Fitting a minibinder to a Nitrosococcus response regulator receiver

A protein surface that mixes oily side chains, charged groups and strand backbone poses an awkward chemical problem. A binder has to cover the greasy parts while offering polar groups something in return for the water they lose. The target here, a response regulator receiver from Nitrosococcus, has such a surface, and the binder is a helical protein of 94 residues.

Target sequence: MLVPEILLVIRKRGNIRVLRQALEAHKLTCVEVSSKEALEGLLEKPLCPDLALVDVSGFGESIKSMCELLQQKEIPFIVLSAKGELSLSNQALYHGAASILEKPIIKPLLLKLIRRMVHAGAC

Starting binder sequence: SDADARELEELKRRAAALLRRVAAMPADSRETPEQRREREELGRRGQEVFRRVQARFRSLSEAEQDRLLDLIAAIEAILRIIFVIEEQQAKAAQ

Predicted complex (target, then binder):
Amino acid sequence: MLVPEILLVIRKRGNIRVLRQALEAHKLTCVEVSSKEALEGLLEKPLCPDLALVDVSGFGESIKSMCELLQQKEIPFIVLSAKGELSLSNQALYHGAASILEKPIIKPLLLKLIRRMVHAGAC
Amino acid sequence: SDADARELEELKRRAAALLRRVAAMPADSRETPEQRREREELGRRGQEVFRRVQARFRSLSEAEQDRLLDLIAAIEAILRIIFVIEEQQAKAAQ
């Protein structure tokens, strides 16, 4: 049985720790990047994450190009946005995001959504 | 709840109708003031339902959670349609 690998695109490391712990407790392997440049470098490698979680906070205008890169690599992604970041989250939906979740993240919702998307990709 | 599900079904029908009308328009045409108000209302109400549904998710049974994931996906499809129309209108205004 393959363990799904989740790419975490999150600028603020405190948010990464809590989210990563929750995902790993549910048997999801995590890889994290906190900049557009790190994302680009990671995706040049022969890694194939099953899903990405993209926290738009702190990336600003870089979100468009980061979403386009994920779309080009055919990596499905979920956007995490704060209240008041509607423009960025809508932009991510336009550029291929599979879903949006508003922070604070409700972990059971996130986990069910991840499992739905990972299983759908296995078809 | 039943009220959220009913509101979502209404929003779905209205968004689908709006998308069909926009899809029939020439690429550089501009929406009417009435169409713009409908689009803006659908976006606002969709975001509001989305927030309420997310807030209630952990209090639901597993079966209710699965059903709400389907409704959440429908809301996200509506929001994607709204943004596509907004981008088309921004280009038409140039």

All structures and binding effects described here are computed, and none is measured in a laboratory. Each design makes substitutions in the template, meaning the best binder so far. The starting binder, which cannot be placed reliably on the target, is the first template.

The first design puts L69H and E87R into the binder's third helix, and predicted binding is reduced. Neither version has a trustworthy position on the target, so contacts cannot explain the difference. The template stays.

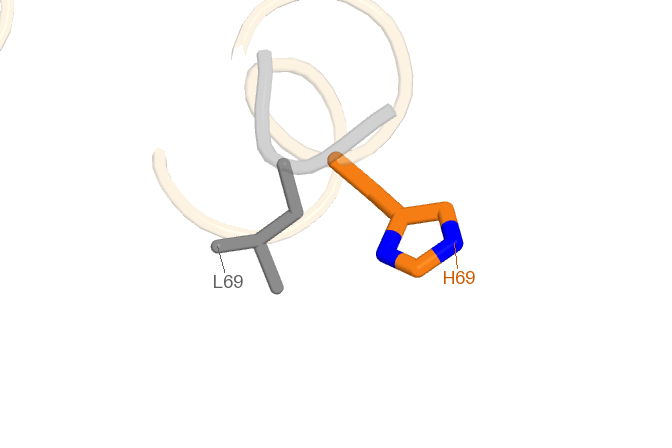
L69H, with the old binder laid onto the new pose, shows the old side chain in gray and the new in orange, while target residues, blue in close-ups, are too distant to appear. The close-ups each come from a single predicted structure, whose polar contacts are dashed; the text counts only contacts that most of the models share.

Q54E and F57M, in the second helix, are predicted to diminish binding. They add a negative charge and remove an aromatic ring, but the placement remains too uncertain to say why this hurts. Both are dropped.

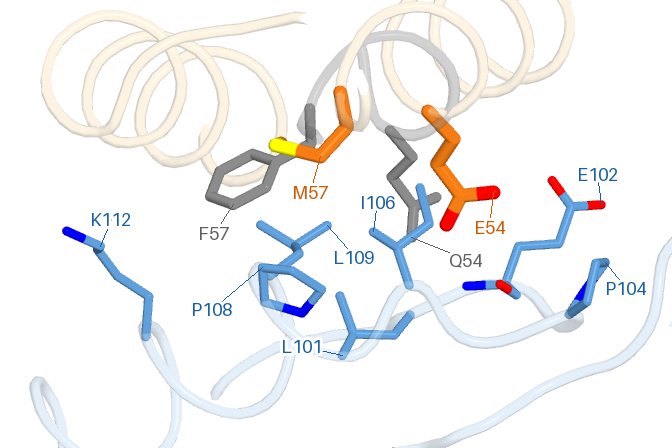
Q54E and F57M are shown with target residues including E102, I106 and L109.

With F50K in the second helix and L69M in the third, predicted binding is improved, and a credible pose emerges. Binder K50 hydrogen bonds to S99 and the backbone of I100 on a target strand, which a phenylalanine side chain cannot do. Binder M69 rests against L109, K112, L113 and R116 on a target helix. This becomes the template.

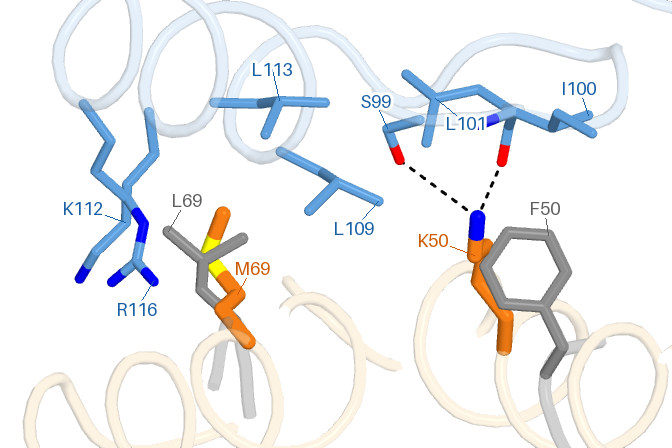
F50K and L69M appear with target S99, I100, L109 and K112, among others.

M69L restores the original leucine and is predicted to boost binding. Leucine meets the same target residues as methionine, perhaps benefiting from having less flexibility to lose, while binder Q54 lets go of target P104 and I106. This new template differs from the start only by F50K, so that substitution is a predicted gain by itself.

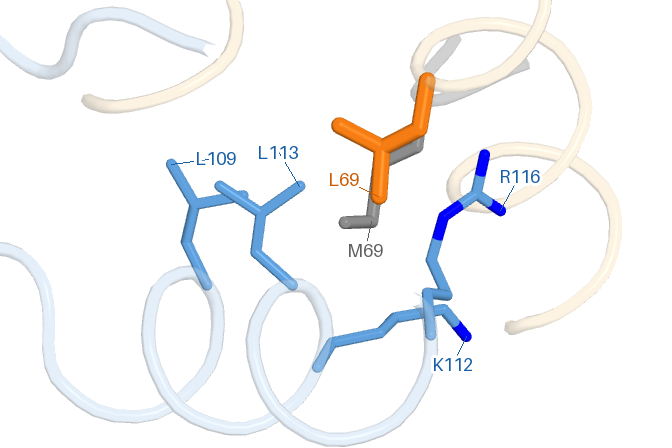
M69L is shown beside target L109, K112, L113 and R116.

Next comes E76M, in the third helix, and predicted binding is reduced. The glutamate's hydrogen bond to target S99 gives way to nonpolar contact with L93 and I100, and binder R80 loses its bond to the backbone of target A97. Polar pairing seems to matter more here than extra grease, so E76 stays.

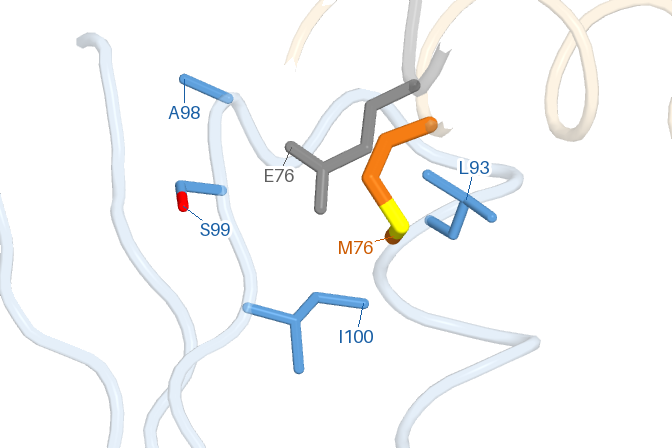
E76M is shown with target L93, A98, S99 and I100.

Pairing Q47I in the second helix with F83Y in the third improves predicted binding. Isoleucine, like the glutamine before it, touches target L86, but is a more natural partner for a leucine. The ring at binder position 83 shifts from target Y94 to N90 and L93, hydrogen bonding to N90. Other contacts rearrange too, and neither substitution can claim sole credit. Both enter the template.

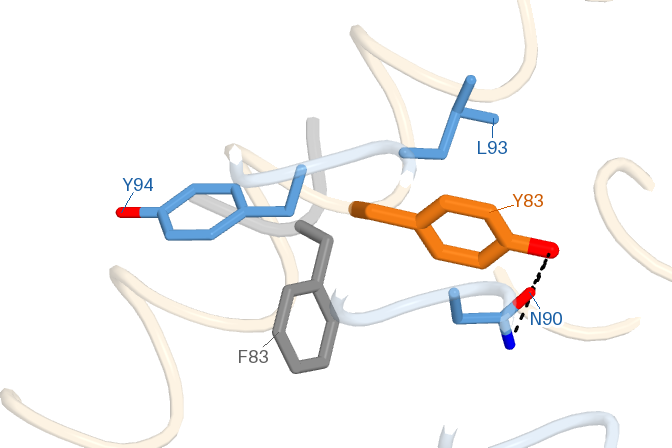
F83Y is shown with target N90, L93 and Y94, with the old binder laid onto the new pose.

R58M in the second helix and D66Y in the third leave predicted binding essentially unchanged. Methionine keeps the contact with target I106 and adds P108, while tyrosine gives up the aspartate's salt bridge to target K112. A gain and a loss may cancel, and neither substitution is kept.

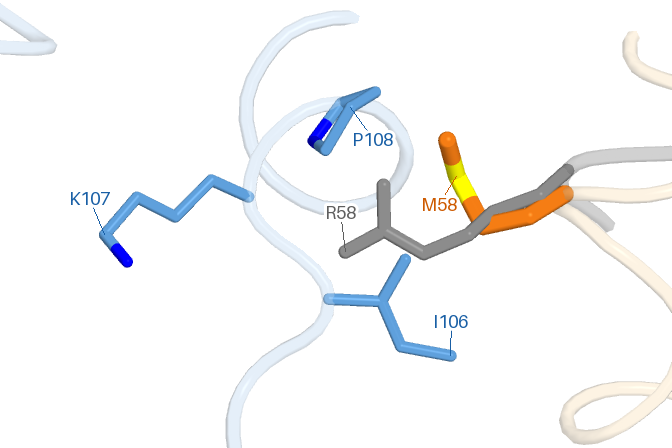
R58M appears beside target I106, K107 and P108.

F57Q and V84W, in the second and third helices, are predicted to diminish binding. The phenylalanine lies against target P108, L109 and K112, whereas glutamine bonds to the backbone of P104 and I106. The bulky tryptophan only grazes target Y94, which valine contacts well. The new hydrogen bonds apparently fail to repay the disturbed packing, and the template stands.

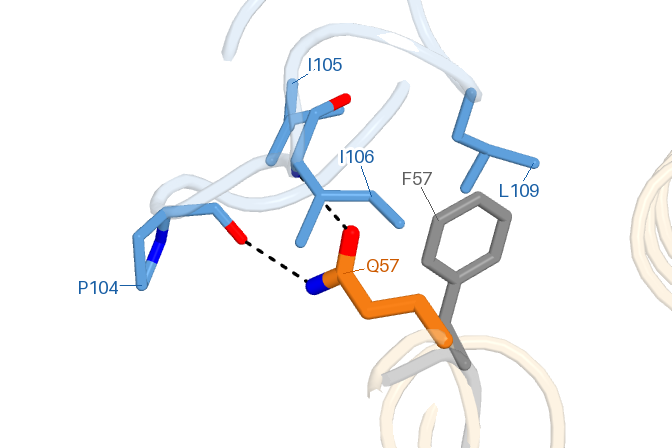
F57Q is shown with target P104, I105, I106 and L109, with the old binder laid onto the new pose.

With R51Q alone, in the second helix, predicted binding is reduced. Arginine forms a salt bridge with target E102 and lies along K83. Glutamine avoids the like charge of K83, but loses that contact and offers E102 only a neutral hydrogen bond. The charge pairing looks worth its cost, and R51 remains.

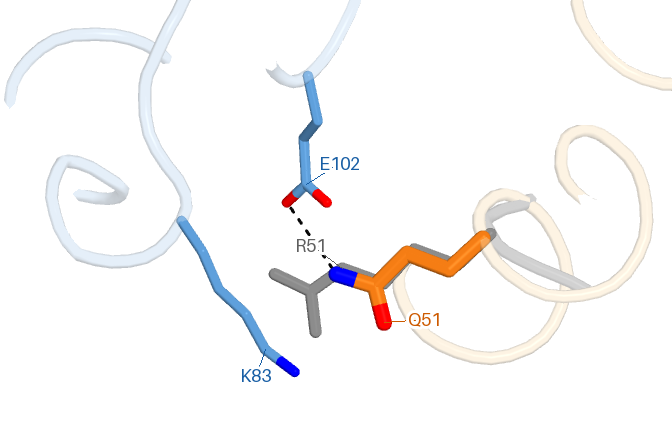
R51Q is shown with target K83 and E102.

Combining I47Q with Y83L reduces predicted binding. Glutamine loses the isoleucine's hold on target L86. Leucine touches target N90 and Y94, but cannot make the tyrosine's hydrogen bond. This design alone cannot separate the two losses, and both substitutions are discarded.

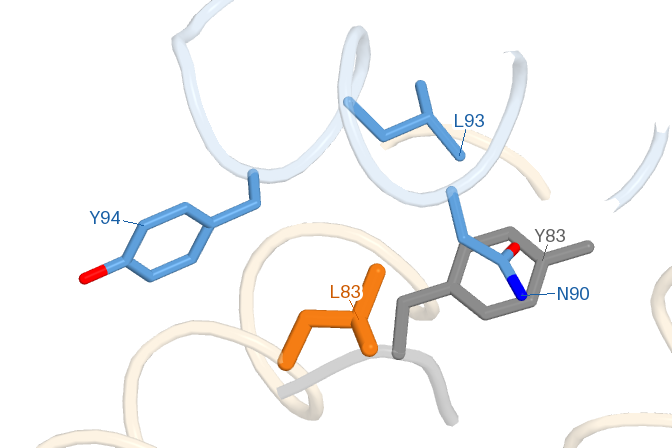
Y83L appears with target N90, L93 and Y94.

R58P, together with L68A and V84A in the third helix, is predicted to boost binding. Proline sets its compact ring against target I106 and P108, where arginine reaches only I106. Binder position 68 has no lasting target contact either way, and A84 still meets target Y94. Elsewhere, binder E76 and L79 settle against target L93, and binder R80 bonds to the backbone of target A98. The group may allow a closer fit, and all three join the template.

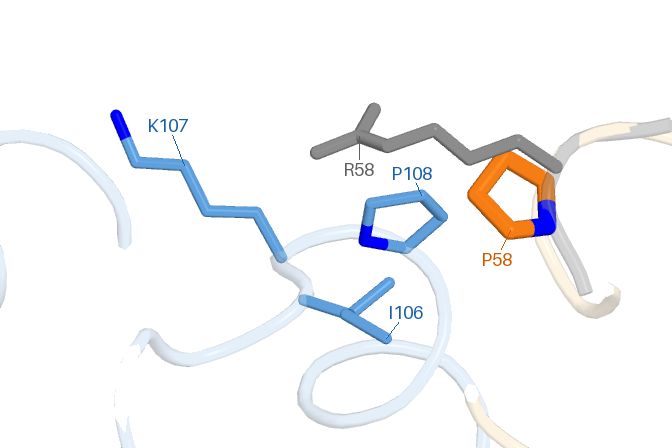
R58P is shown beside target I106, K107 and P108.

When D66K and L69F go into the third helix, predicted binding is reduced. Aspartate forms salt bridges with target K112 and R116, while lysine brings a like charge and merely brushes R116. Phenylalanine extends the leucine's contacts to target L109 and L113. Charge reversal is a plausible cause, though it is not isolated, and neither substitution is retained.

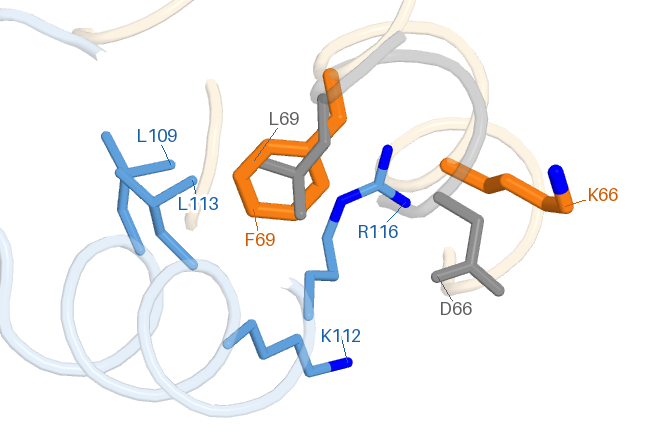
D66K and L69F are shown with target L109, K112, L113 and R116.

R51D with L69Q is predicted to diminish binding sharply. Aspartate puts a negative charge beside target E102, turning attraction into repulsion. Glutamine still touches target K112 and R116, but probably suits their hydrocarbon stems less well than leucine. Both may contribute, and the template holds.

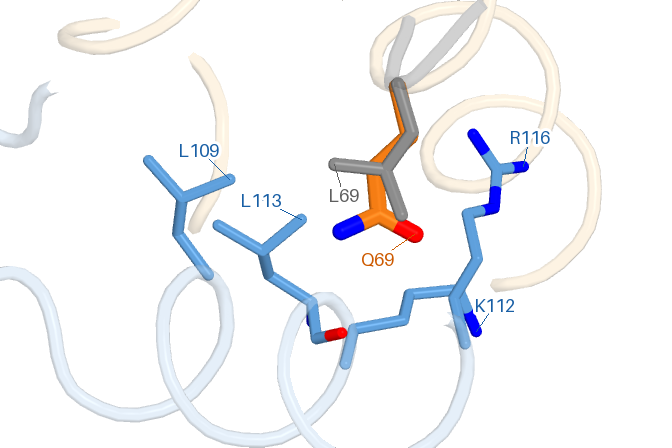
L69Q appears with target L109, K112, L113 and R116.

On its own, L69Y reduces predicted binding. Tyrosine adds target L113 to the leucine's contacts, but binder P58, Q65 and D66 lose interactions with target P108, K112 and R116, respectively. The larger ring may nudge its neighbours out of place, so leucine stays.

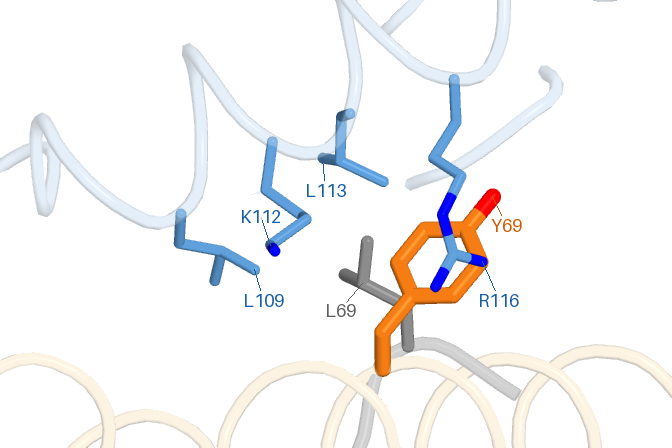
L69Y is shown beside target L109, K112, L113 and R116.

With Y83L by itself, predicted binding is about unchanged. Leucine covers target N90, L93 and Y94 without the hydrogen bond to N90, so that bond appears dispensable. This points to I47Q as the liability in the earlier pair, although the template has changed since. Y83 is kept.

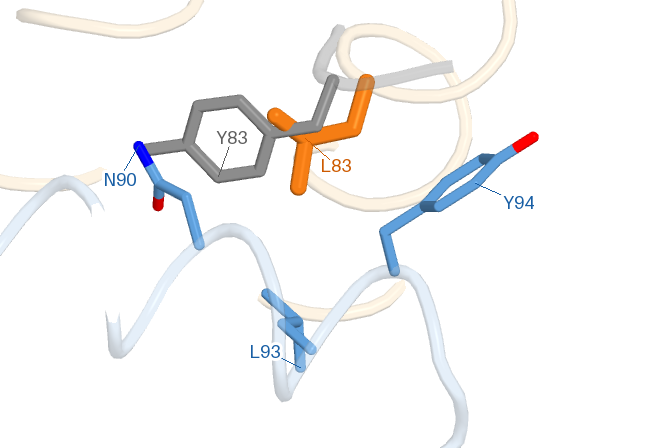
Y83L is shown beside target N90, L93 and Y94.

I72Y, in the third helix, leaves predicted binding much the same. Isoleucine only skims target S99 and L109, whereas tyrosine bonds to the backbone of I100 and leans on L101. Binder P58 meanwhile parts from target P108, which may offset the gain. The substitution is not adopted.

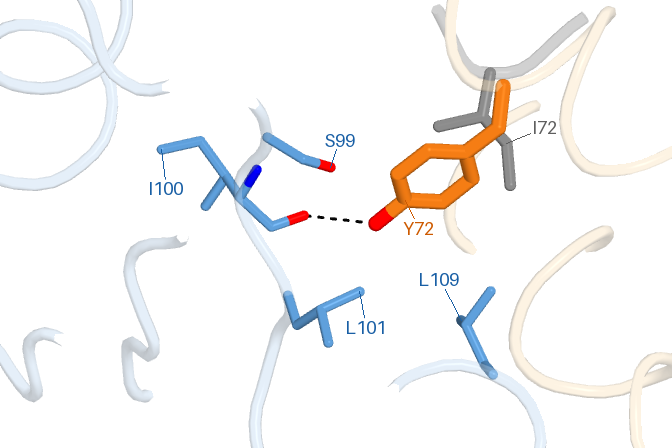
I72Y appears with target S99, I100, L101 and L109.

For F57Y in the second helix and Q65R in the third, predicted binding is roughly unchanged. Tyrosine preserves the ring's contact with target P108 and L109, arginine scarcely reaches P108, and both positions lose K112. The contacts do not show why that loss is tolerated. The template stays.

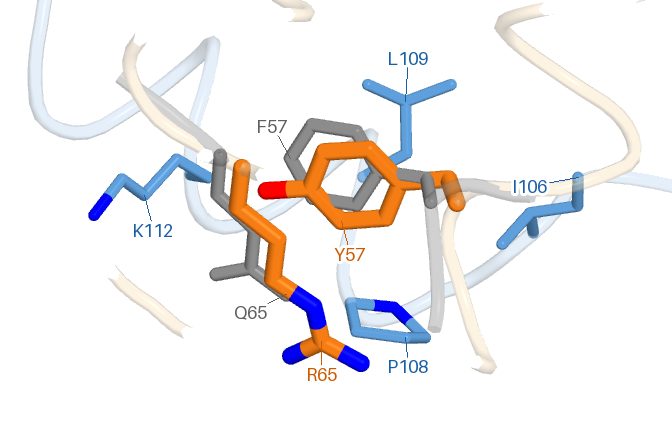
F57Y and Q65R are shown with target I106, P108, L109 and K112.

E76L and Y83N are predicted to diminish binding greatly. Leucine keeps touching target L93 but forfeits the hydrogen bonds to S99 and the I100 backbone, echoing E76M. The small, polar asparagine leaves target N90 and L93 for Y94, and binder L79 and R80 also come away from target L93. Either substitution could contribute, and both are dropped.

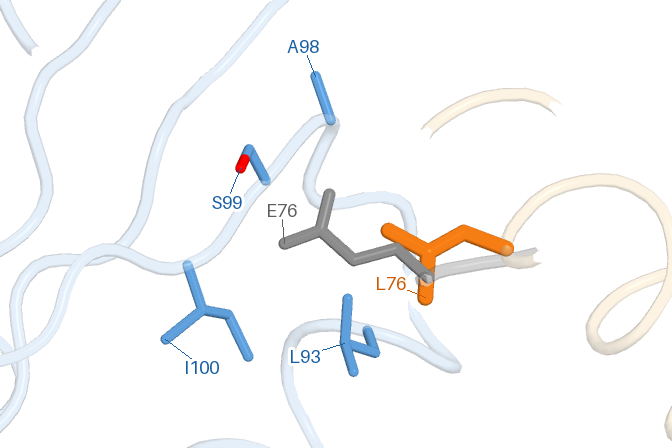
E76L is shown with target L93, A98, S99 and I100.

The best design overall carries Q47I, F50K, R58P, L68A, F83Y and V84A. Its predicted binding is greatly improved over the start, and its interface is modelled with confidence.

Final binder sequence: SDADARELEELKRRAAALLRRVAAMPADSRETPEQRREREELGRRGIEVKRRVQARFPSLSEAEQDRALDLIAAIEAILRIIYAIEEQQAKAAQ

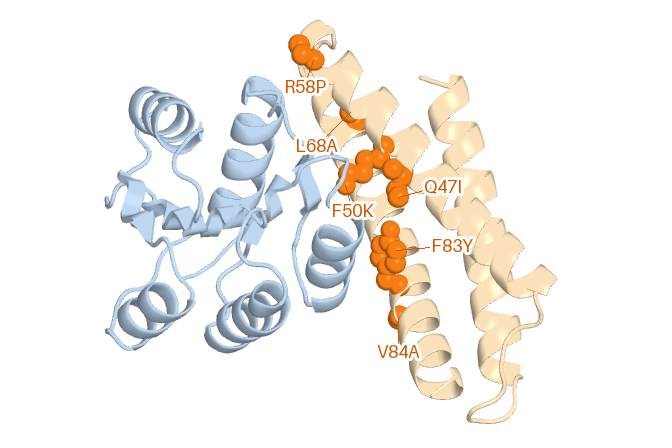
The final complex shows the target in pale blue and the binder in pale orange, with side chains that differ from the start as orange spheres.

The predictions favor polar partners for the target's strand and adjoining loop. Lysine at binder position 50, glutamate at 76 and arginine at 80 supply hydrogen bonds along target A97 to I100. They also favor complementary charges: arginine at 51 for target E102, and acids at 62, 66 and 70 for target K112 and R116. Positions 62, 70 and 80 are never varied, so their roles rest on modelled contacts alone.

Around these, the predictions favor well-fitted hydrophobic side chains: isoleucine at 47 for target L86, an aromatic ring at 57 and proline at 58 near target P108, and leucine at 69 against the stems of target K112 and R116. Tyrosine or leucine serves at 83 over target L93, and alanine suffices at 84 beside target Y94. Several of these preferences come only from combined substitutions. The changes to avoid, on these predictions, are making 76 greasy, removing the positive charge at 51, enlarging 69 to an aromatic ring and, less certainly, putting a positive charge at 66 or a polar amide at 57, 69 or 83.